# Changing a minibinder against an archaeal Rieske protein, one residue at a time

The target, a Rieske domain-containing protein from Archaea: MTWKKIAEKGEVIAGKGKAFKIEGKQIAIFNQDGYHAIDDLCVHQDGSIAPGKLDGDIVECPLHFWHYNIKTGELTDYLKDVKLETYKVEARDDGIYVDV

The starting design, a 93-residue minibinder: SRIDRVYRRARRALRRLFREARHDPAQQRVLRVNGNTALRMFQRYRQEGAIPVEALDGVIRDLAREAREVGLGRSRNLRRFLRLARRGRRLIR

The predicted pose of the binder on its target:
């Protein structure tokens, strides 16, 4: 509902993700063909997804190797019709903002 | 190798478990979440030589607990899969 600054410019390195806490949520921000934001906690056992390896739009959770699409939040293996919440994200002159 | 043989036998046991569960969505979900995850982790170990072993311990423990909760507690295929998974875990340092 409201845009909030979540990160400094350059804080999320190209090709990587980083986890942030904001408004009681833990959100992963990925810098891969623009900025993308999804819930950071894997639905499996709440492992942090942000430090996972990226291959295109697919991030691999480092604990159990579950895969998510960073644009849609969709879990791409194991279970059908499971997705993480996504958030609108904007790079602005003074930082990175998410609509939470 | 010993880990390869354990992996192949565990994969076969898991396939039999899925056939056993083919009409039970709750059982299928438990097997996908925990069984497929364990196999993926063993395959990653076979490919790369390292995995987060404590995470593997967790998924094996959760499979044992959750499978009982959904009616697989007396399954010979579950017992075989768990035995093989625990054997494979012991082979991983």
């Amino acid at each position: 509902m409201t845009w909030k600054k979540i990160a400094e410019k350059g804080e999320v390195i190209a090709g990587k993700g980083k986890a942030f806490k904001i408004e009681g949520k833990q959100i992963a921000i990925f810098n891969q063909d623009g900025y993308h934001a999804i819930d950071d906690l894997c639905v499996h056992q709440d492992g942090s997804i942000a430090p996972g390896k990226l291959d295109g739009d697919i991030v691999e959770c480092p604990l159990h190797f579950w895969h998510y699409n960073i644009k849609t939040g969709e879990l791409t293996d194991y279970l059908k019709d499971v997705k993480l919440e996504t958030y609108k994200v904007e790079a602005r002159d003074d930082g990175i903002y998410v609509d939470v | 190798s010993r880990i390869d043989r354990v992996y192949r036998r565990a994969r076969r046991a898991l396939r039999r478990l899925f056939r056993e569960a083919r009409h039970d969505p709750a059982q299928q979900r438990v097997l996908r979440v925990n069984g497929n995850t364990a196999l993926r982790m063993f395959q990653r170990y076979r490919q790369e030589g390292a995995i987060p072993v404590e995470a593997l311990d967790g998924v094996i423990r959760d499979l044992a607990r959750e499978a009982r909760e959904v009616g697989l507690g007396r399954s010979r295929n579950l017992r075989r899969f768990l035995r093989l998974a625990r054997r494979g875990r012991r082979l991983i340092r």

The site centers on the target's Leu63 and His64, in a loop, and Phe65 and Trp66, in the adjoining strand. Around them lie His44, Gln45, Glu60, Asp77, Tyr78 and Leu79. The binder meets this surface with helix 2, helix 3 and the loop between them.

All structures and binding effects here are computed, not measured. Each variant makes one change to the working design, meaning the best binder so far.

## 1. Lysine in place of Val33

With lysine in place of Val33, predicted binding surpasses that of the starting design. Both side chains reach from helix 2 to the target's His44, Trp66 and Leu79. Lysine's hydrocarbon stem may preserve valine's packing while adding reach and charge. The change is carried forward.

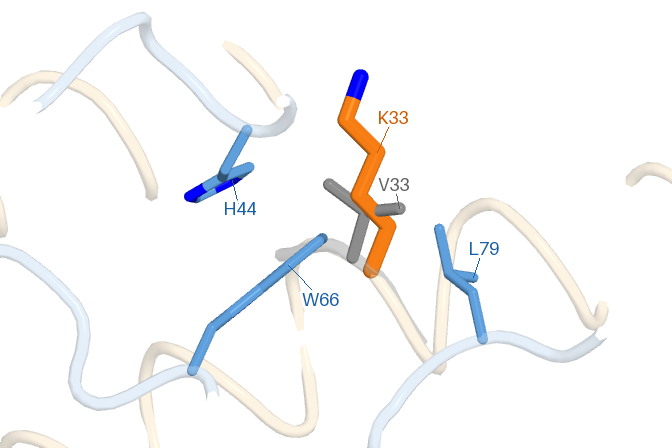
Lysine (orange) in place of Val33 (gray), with the target's His44, Trp66 and Leu79 in blue. In every panel, a dashed line is a polar contact in that particular model; only those that persist from model to model count as bonds in the text.

## 2. Histidine in place of Asn34

From what the model says, histidine in place of Asn34 likely diminishes binding sharply. The asparagine, on helix 2, only grazes the target's His44, yet the variant has no reliable bound pose. A rigid ring may be too bulky here. Asn34 stays.

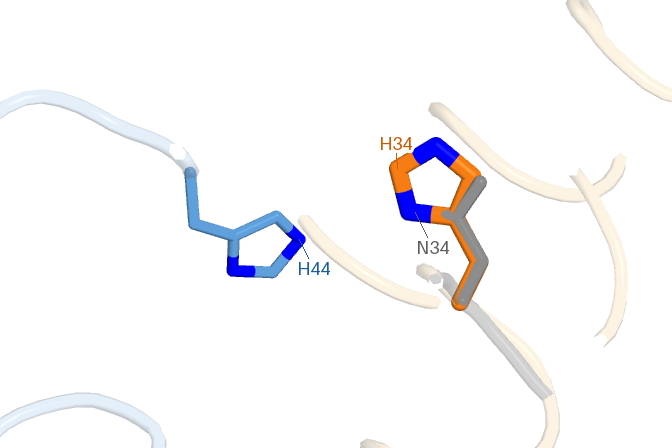
Histidine in place of Asn34, overlaid on the earlier pose beside the target's His44.

## 3. Tryptophan in place of Arg44

The computed binding call for tryptophan in place of Arg44 is a large loss. This helix 2 arginine forms a salt bridge with the target's Glu60 and rests against Phe65. Tryptophan is neutral and broader, which may be why the variant cannot be confidently placed. Arg44 is retained.

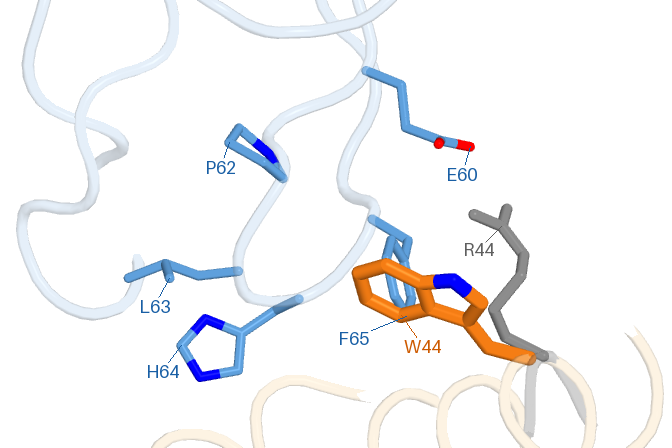
Tryptophan in place of Arg44, overlaid on the earlier pose with the target's Glu60 and Pro62 through Phe65.

## 4. Threonine in place of Ala55

With threonine in place of Ala55, predicted binding falls far behind that of the working design. On helix 3, alanine nestles against the target's Leu63 and His64, and its backbone hydrogen-bonds to His64. The variant's placement is uncertain, perhaps because a branched side chain prevents such a close approach. Alanine remains.

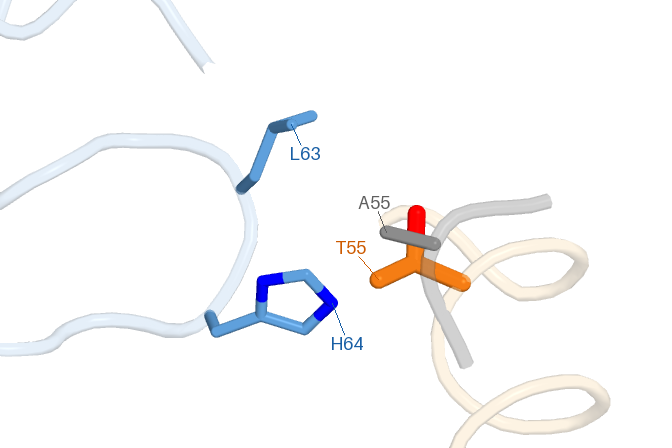
Threonine in place of Ala55, beside the target's Leu63 and His64.

## 5. Aspartate in place of Asn36

The model suggests that aspartate in place of Asn36 has little effect on binding. These similarly shaped residues both lie against the target's Tyr78 from helix 2. Elsewhere, the binder's Val59 shifts its contact from the target's His64 to His44. The change is not adopted.

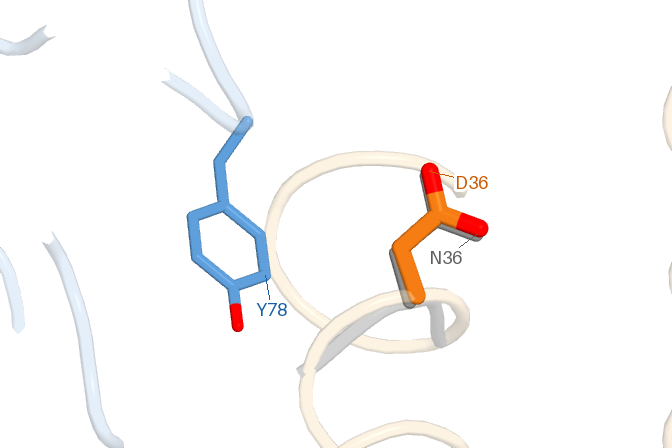
Aspartate in place of Asn36, beside the target's Tyr78.

## 6. Glutamine in place of Lys33

The predicted call for glutamine in place of Lys33 is a large loss of binding. Lysine's packing against the target's His44, Trp66 and Leu79 gives way to an uncertain pose. Since uncharged valine is tolerated, lost charge is unlikely to be the whole reason, and the polar amide may suit this patch poorly. Lysine stays.

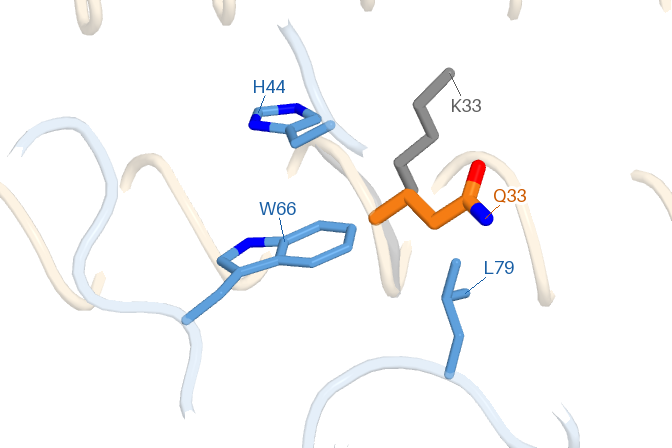
Glutamine in place of Lys33, overlaid on the earlier pose with the target's His44, Trp66 and Leu79.

## 7. Serine in place of Ile51

With serine in place of Ile51, modelled binding trails that of the working design by a wide margin. Isoleucine extends from the binder's loop onto the target's Phe65. Small, polar serine probably leaves that ring poorly covered, and no convincing complex emerges. Ile51 is kept.

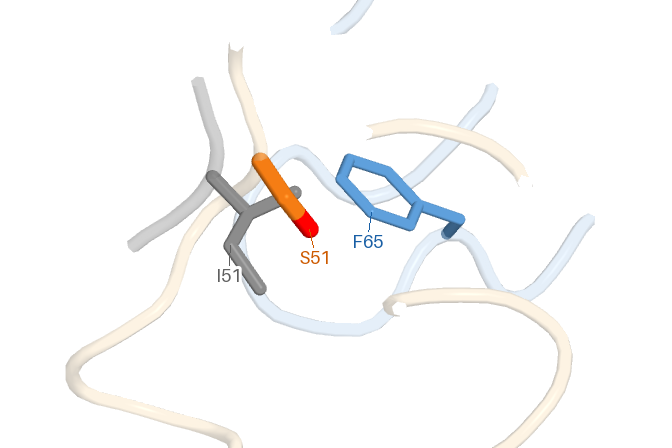
Serine in place of Ile51, overlaid on the earlier pose beside the target's Phe65.

## 8. Arginine in place of Asn36

According to the model, arginine in place of Asn36 likely weakens binding greatly. Asparagine and aspartate both fit against the target's Tyr78, but arginine yields no dependable pose. Its length, or its positive charge near the binder's Arg32 and Arg40, may be responsible. Asn36 remains.

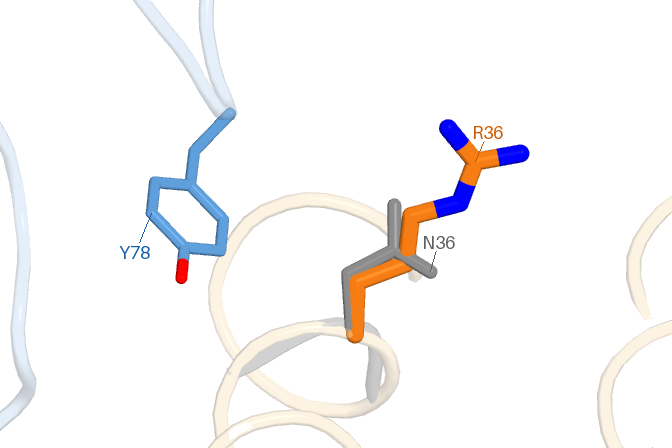
Arginine in place of Asn36, overlaid on the earlier pose beside the target's Tyr78.

## 9. Serine in place of Lys33

The computed binding call for serine in place of Lys33 is a steep loss. Serine seems too short and polar to take over lysine's contacts with the target's His44, Trp66 and Leu79, and the binder's position becomes unclear. The change is dropped.

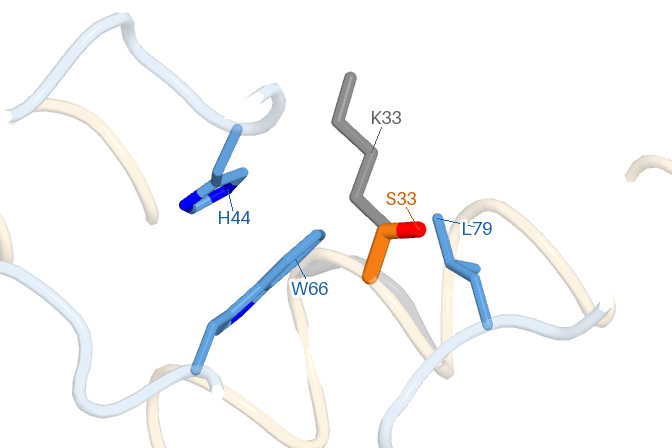
Serine in place of Lys33, overlaid on the earlier pose with the target's His44, Trp66 and Leu79.

## 10. Alanine in place of Lys33

With alanine in place of Lys33, predicted binding is far below that of the working design. No reliable pose is found. Alanine is nonpolar like valine, so size appears to matter too: a methyl group offers little surface to the target's His44, Trp66 and Leu79. Lysine is retained.

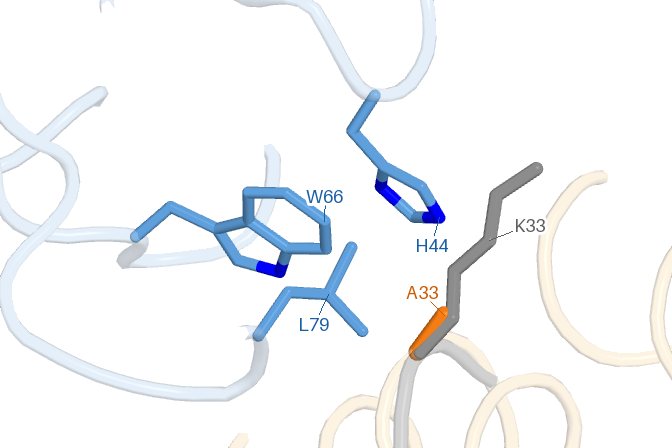
Alanine in place of Lys33, overlaid on the earlier pose with the target's His44, Trp66 and Leu79.

## 11. Glutamate in place of Arg32

From what the model says, glutamate in place of Arg32 likely leaves binding about the same. The helix 2 arginine hydrogen-bonds to the backbone of the target's Tyr78, whereas glutamate only brushes Tyr78 and Leu79.

Meanwhile, the target's Phe65 gains contact with the binder's Pro52 and loses it with Arg40, and the binder's Val59 moves from the target's His64 to His44. The lost bond may be dispensable, or offset by these shifts. Arg32 stays.

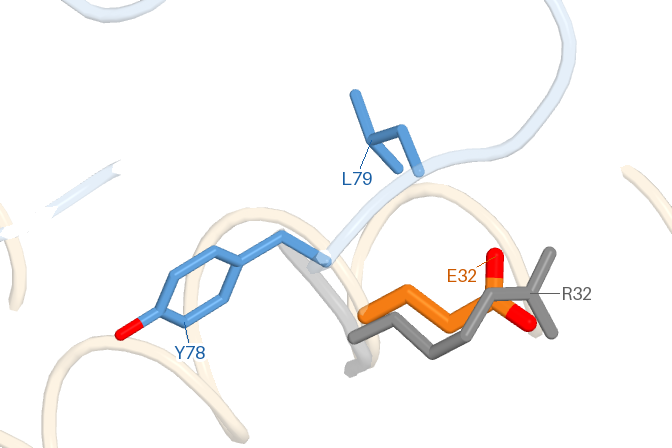
Glutamate in place of Arg32, near the target's Tyr78 and Leu79.

## 12. Serine in place of Asn36

The predicted binding call for serine in place of Asn36 is essentially no change. Serine keeps the contact with the target's Tyr78, which suggests that various compact polar residues fit here. The working design keeps asparagine.

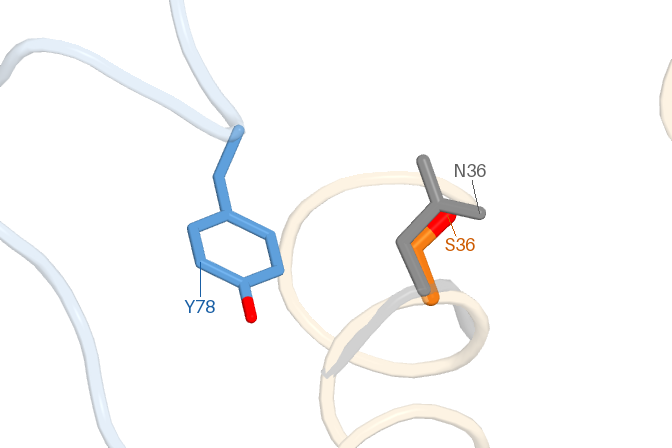
Serine in place of Asn36, beside the target's Tyr78.

## 13. Arginine in place of Gln28

With arginine in place of Gln28, predicted binding resembles that of the working design. Neither residue makes lasting contact with the target from this part of helix 2, which probably explains the result. Gln28 remains.

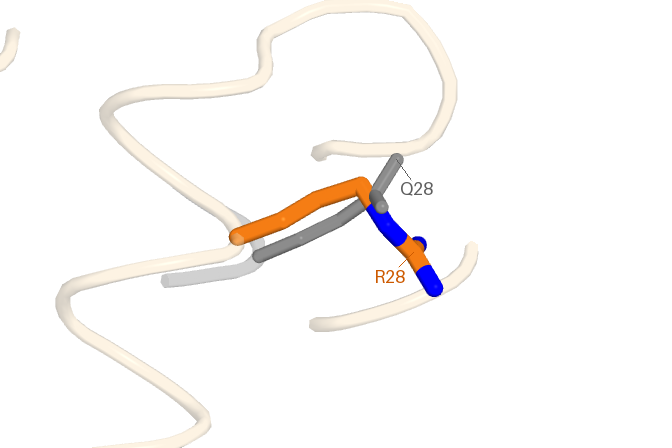
Arginine in place of Gln28, with no target residue near enough to draw.

## 14. Threonine in place of Asp62

The model indicates that threonine in place of Asp62 likely enhances binding. Both residues hydrogen-bond from helix 3 to the target's Gln45, so that contact alone does not explain the gain.

Elsewhere, the binder's Asn34 gains a hydrogen bond to the target's His44, while its Lys33 and Arg40 lose their packing against the target's Leu79 and Phe65, respectively. A neutral side chain may let the binder settle more favorably near the target's His44 and Gln45. Thr62 joins Lys33 in the working design.

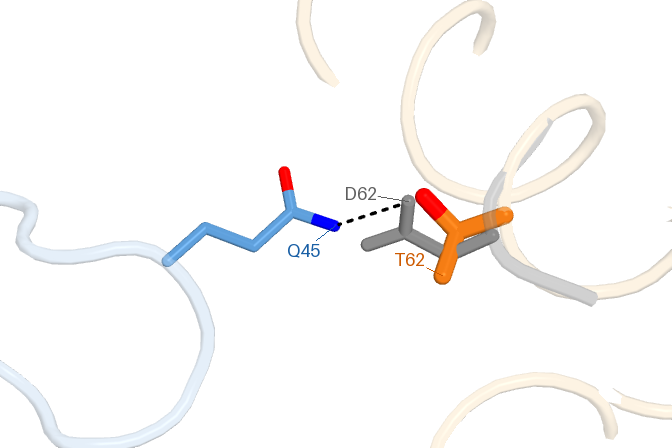
Threonine in place of Asp62, beside the target's Gln45.

## 15. Serine in place of Gly58

The computed binding call for serine in place of Gly58 is a gain. Glycine, a turn from Thr62 on helix 3, hardly reaches the target's Gln45, while serine hydrogen-bonds to it. That bond is the likeliest reason, though replacing flexible glycine may also steady the helix. Ser58 is carried forward.

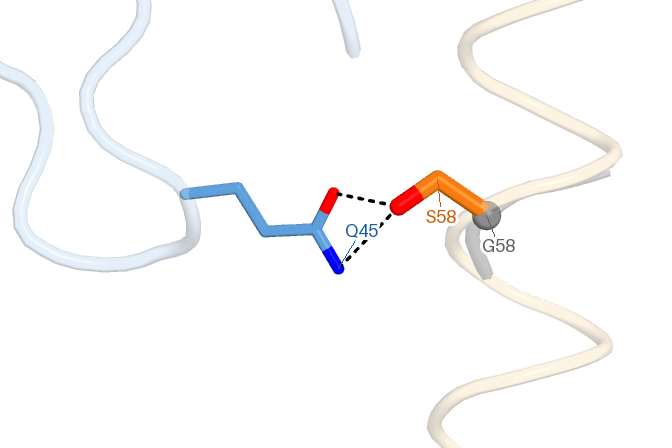
Serine in place of Gly58, beside the target's Gln45.

## 16. Histidine in place of Asn34

With histidine in place of Asn34, now alongside Ser58 and Thr62, predicted binding lags far behind that of the working design. Asparagine now hydrogen-bonds to the target's His44, and histidine again gives no trustworthy pose. The loss appears whether or not there is a bond to break, which points to size or shape. Asn34 stays.

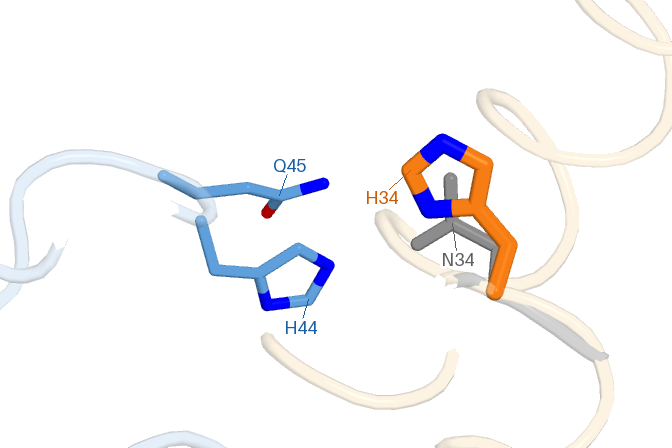
Histidine in place of Asn34, overlaid on the earlier pose with the target's His44 and Gln45.

## 17. Histidine in place of Lys33

According to the model, histidine in place of Lys33 likely diminishes binding severely. Lysine lies against the target's His44 and Trp66, while the variant's pose is in doubt. A stiff, polar ring apparently cannot replace the aliphatic surface of lysine or valine. The change is set aside.

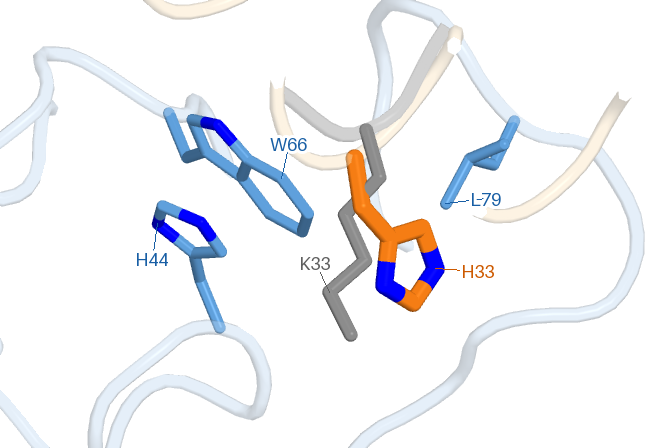
Histidine in place of Lys33, with the target's His44, Trp66 and Leu79.

## 18. Asparagine in place of Ile51

The predicted binding call for asparagine in place of Ile51 is a large loss. Isoleucine's contact with the target's Phe65 gives way to an unsettled complex. Asparagine is closer to isoleucine in size than serine is, so hydrophobic character is probably what both lack. Ile51 remains.

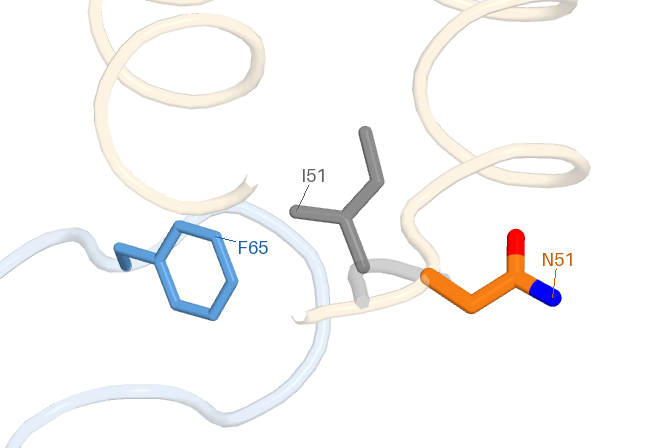
Asparagine in place of Ile51, overlaid on the earlier pose beside the target's Phe65.

## 19. Asparagine in place of Thr37

With asparagine in place of Thr37, modelled binding falls far short of the working design's. From helix 2, threonine touches the target's His44 and His64 and hydrogen-bonds to Trp66. The variant cannot be placed reliably, perhaps because an amide cannot match the geometry of threonine's methyl and hydroxyl groups. Thr37 is kept.

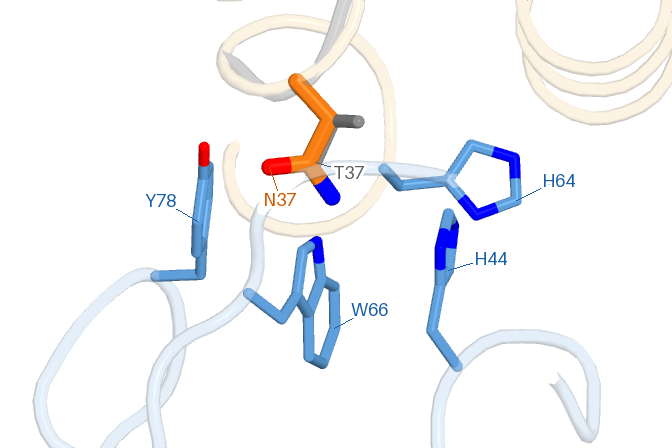
Asparagine in place of Thr37, overlaid on the earlier pose with the target's His44, His64, Trp66 and Tyr78.

## The final design

The best design is variant 15, which combines lysine in place of Val33, serine in place of Gly58 and threonine in place of Asp62. Its predicted binding is far better than the starting design's, and its interface is modelled with confidence.

Its sequence: SRIDRVYRRARRALRRLFREARHDPAQQRVLRKNGNTALRMFQRYRQEGAIPVEALDSVIRTLAREAREVGLGRSRNLRRFLRLARRGRRLIR

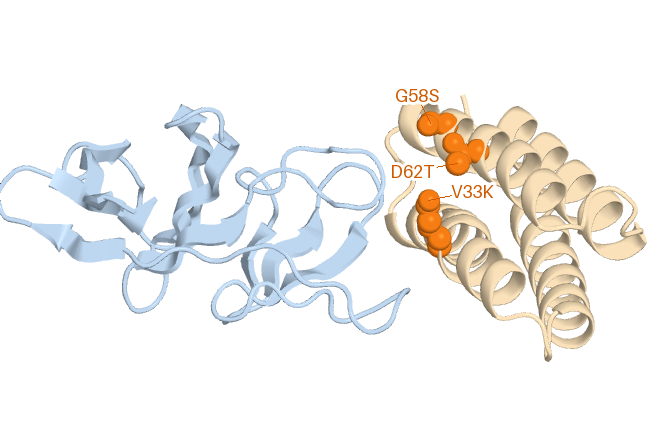
The final complex, with the target in pale blue, the binder in pale orange and the changed side chains as orange spheres.

## What this target wants from a binder

Around the target's His44, His64 and Trp66, the predictions favor threonine at binder position 37, asparagine at 34 and a substantial aliphatic surface at 33, where lysine does best of the residues tried. Near the target's Leu63 and Phe65, they favor a small alanine at 55, a hydrophobic isoleucine at 51 and an arginine at 44 that pairs with the target's Glu60. Facing the target's Gln45, they favor small hydroxyl-bearing residues at 58 and 62.

The binder's Arg40 also pairs with the target's Asp77, and its Arg29, Met41, Pro52 and Val59 add packing, but no variant tests these positions. Positions 28 and 32 tolerate the changes tried, and 36 accepts compact polar residues.

The predictions argue against extra bulk at 34 or 55, arginine at 36, asparagine at 37, tryptophan at 44, polar residues at 51, and very small or neutral polar residues at 33.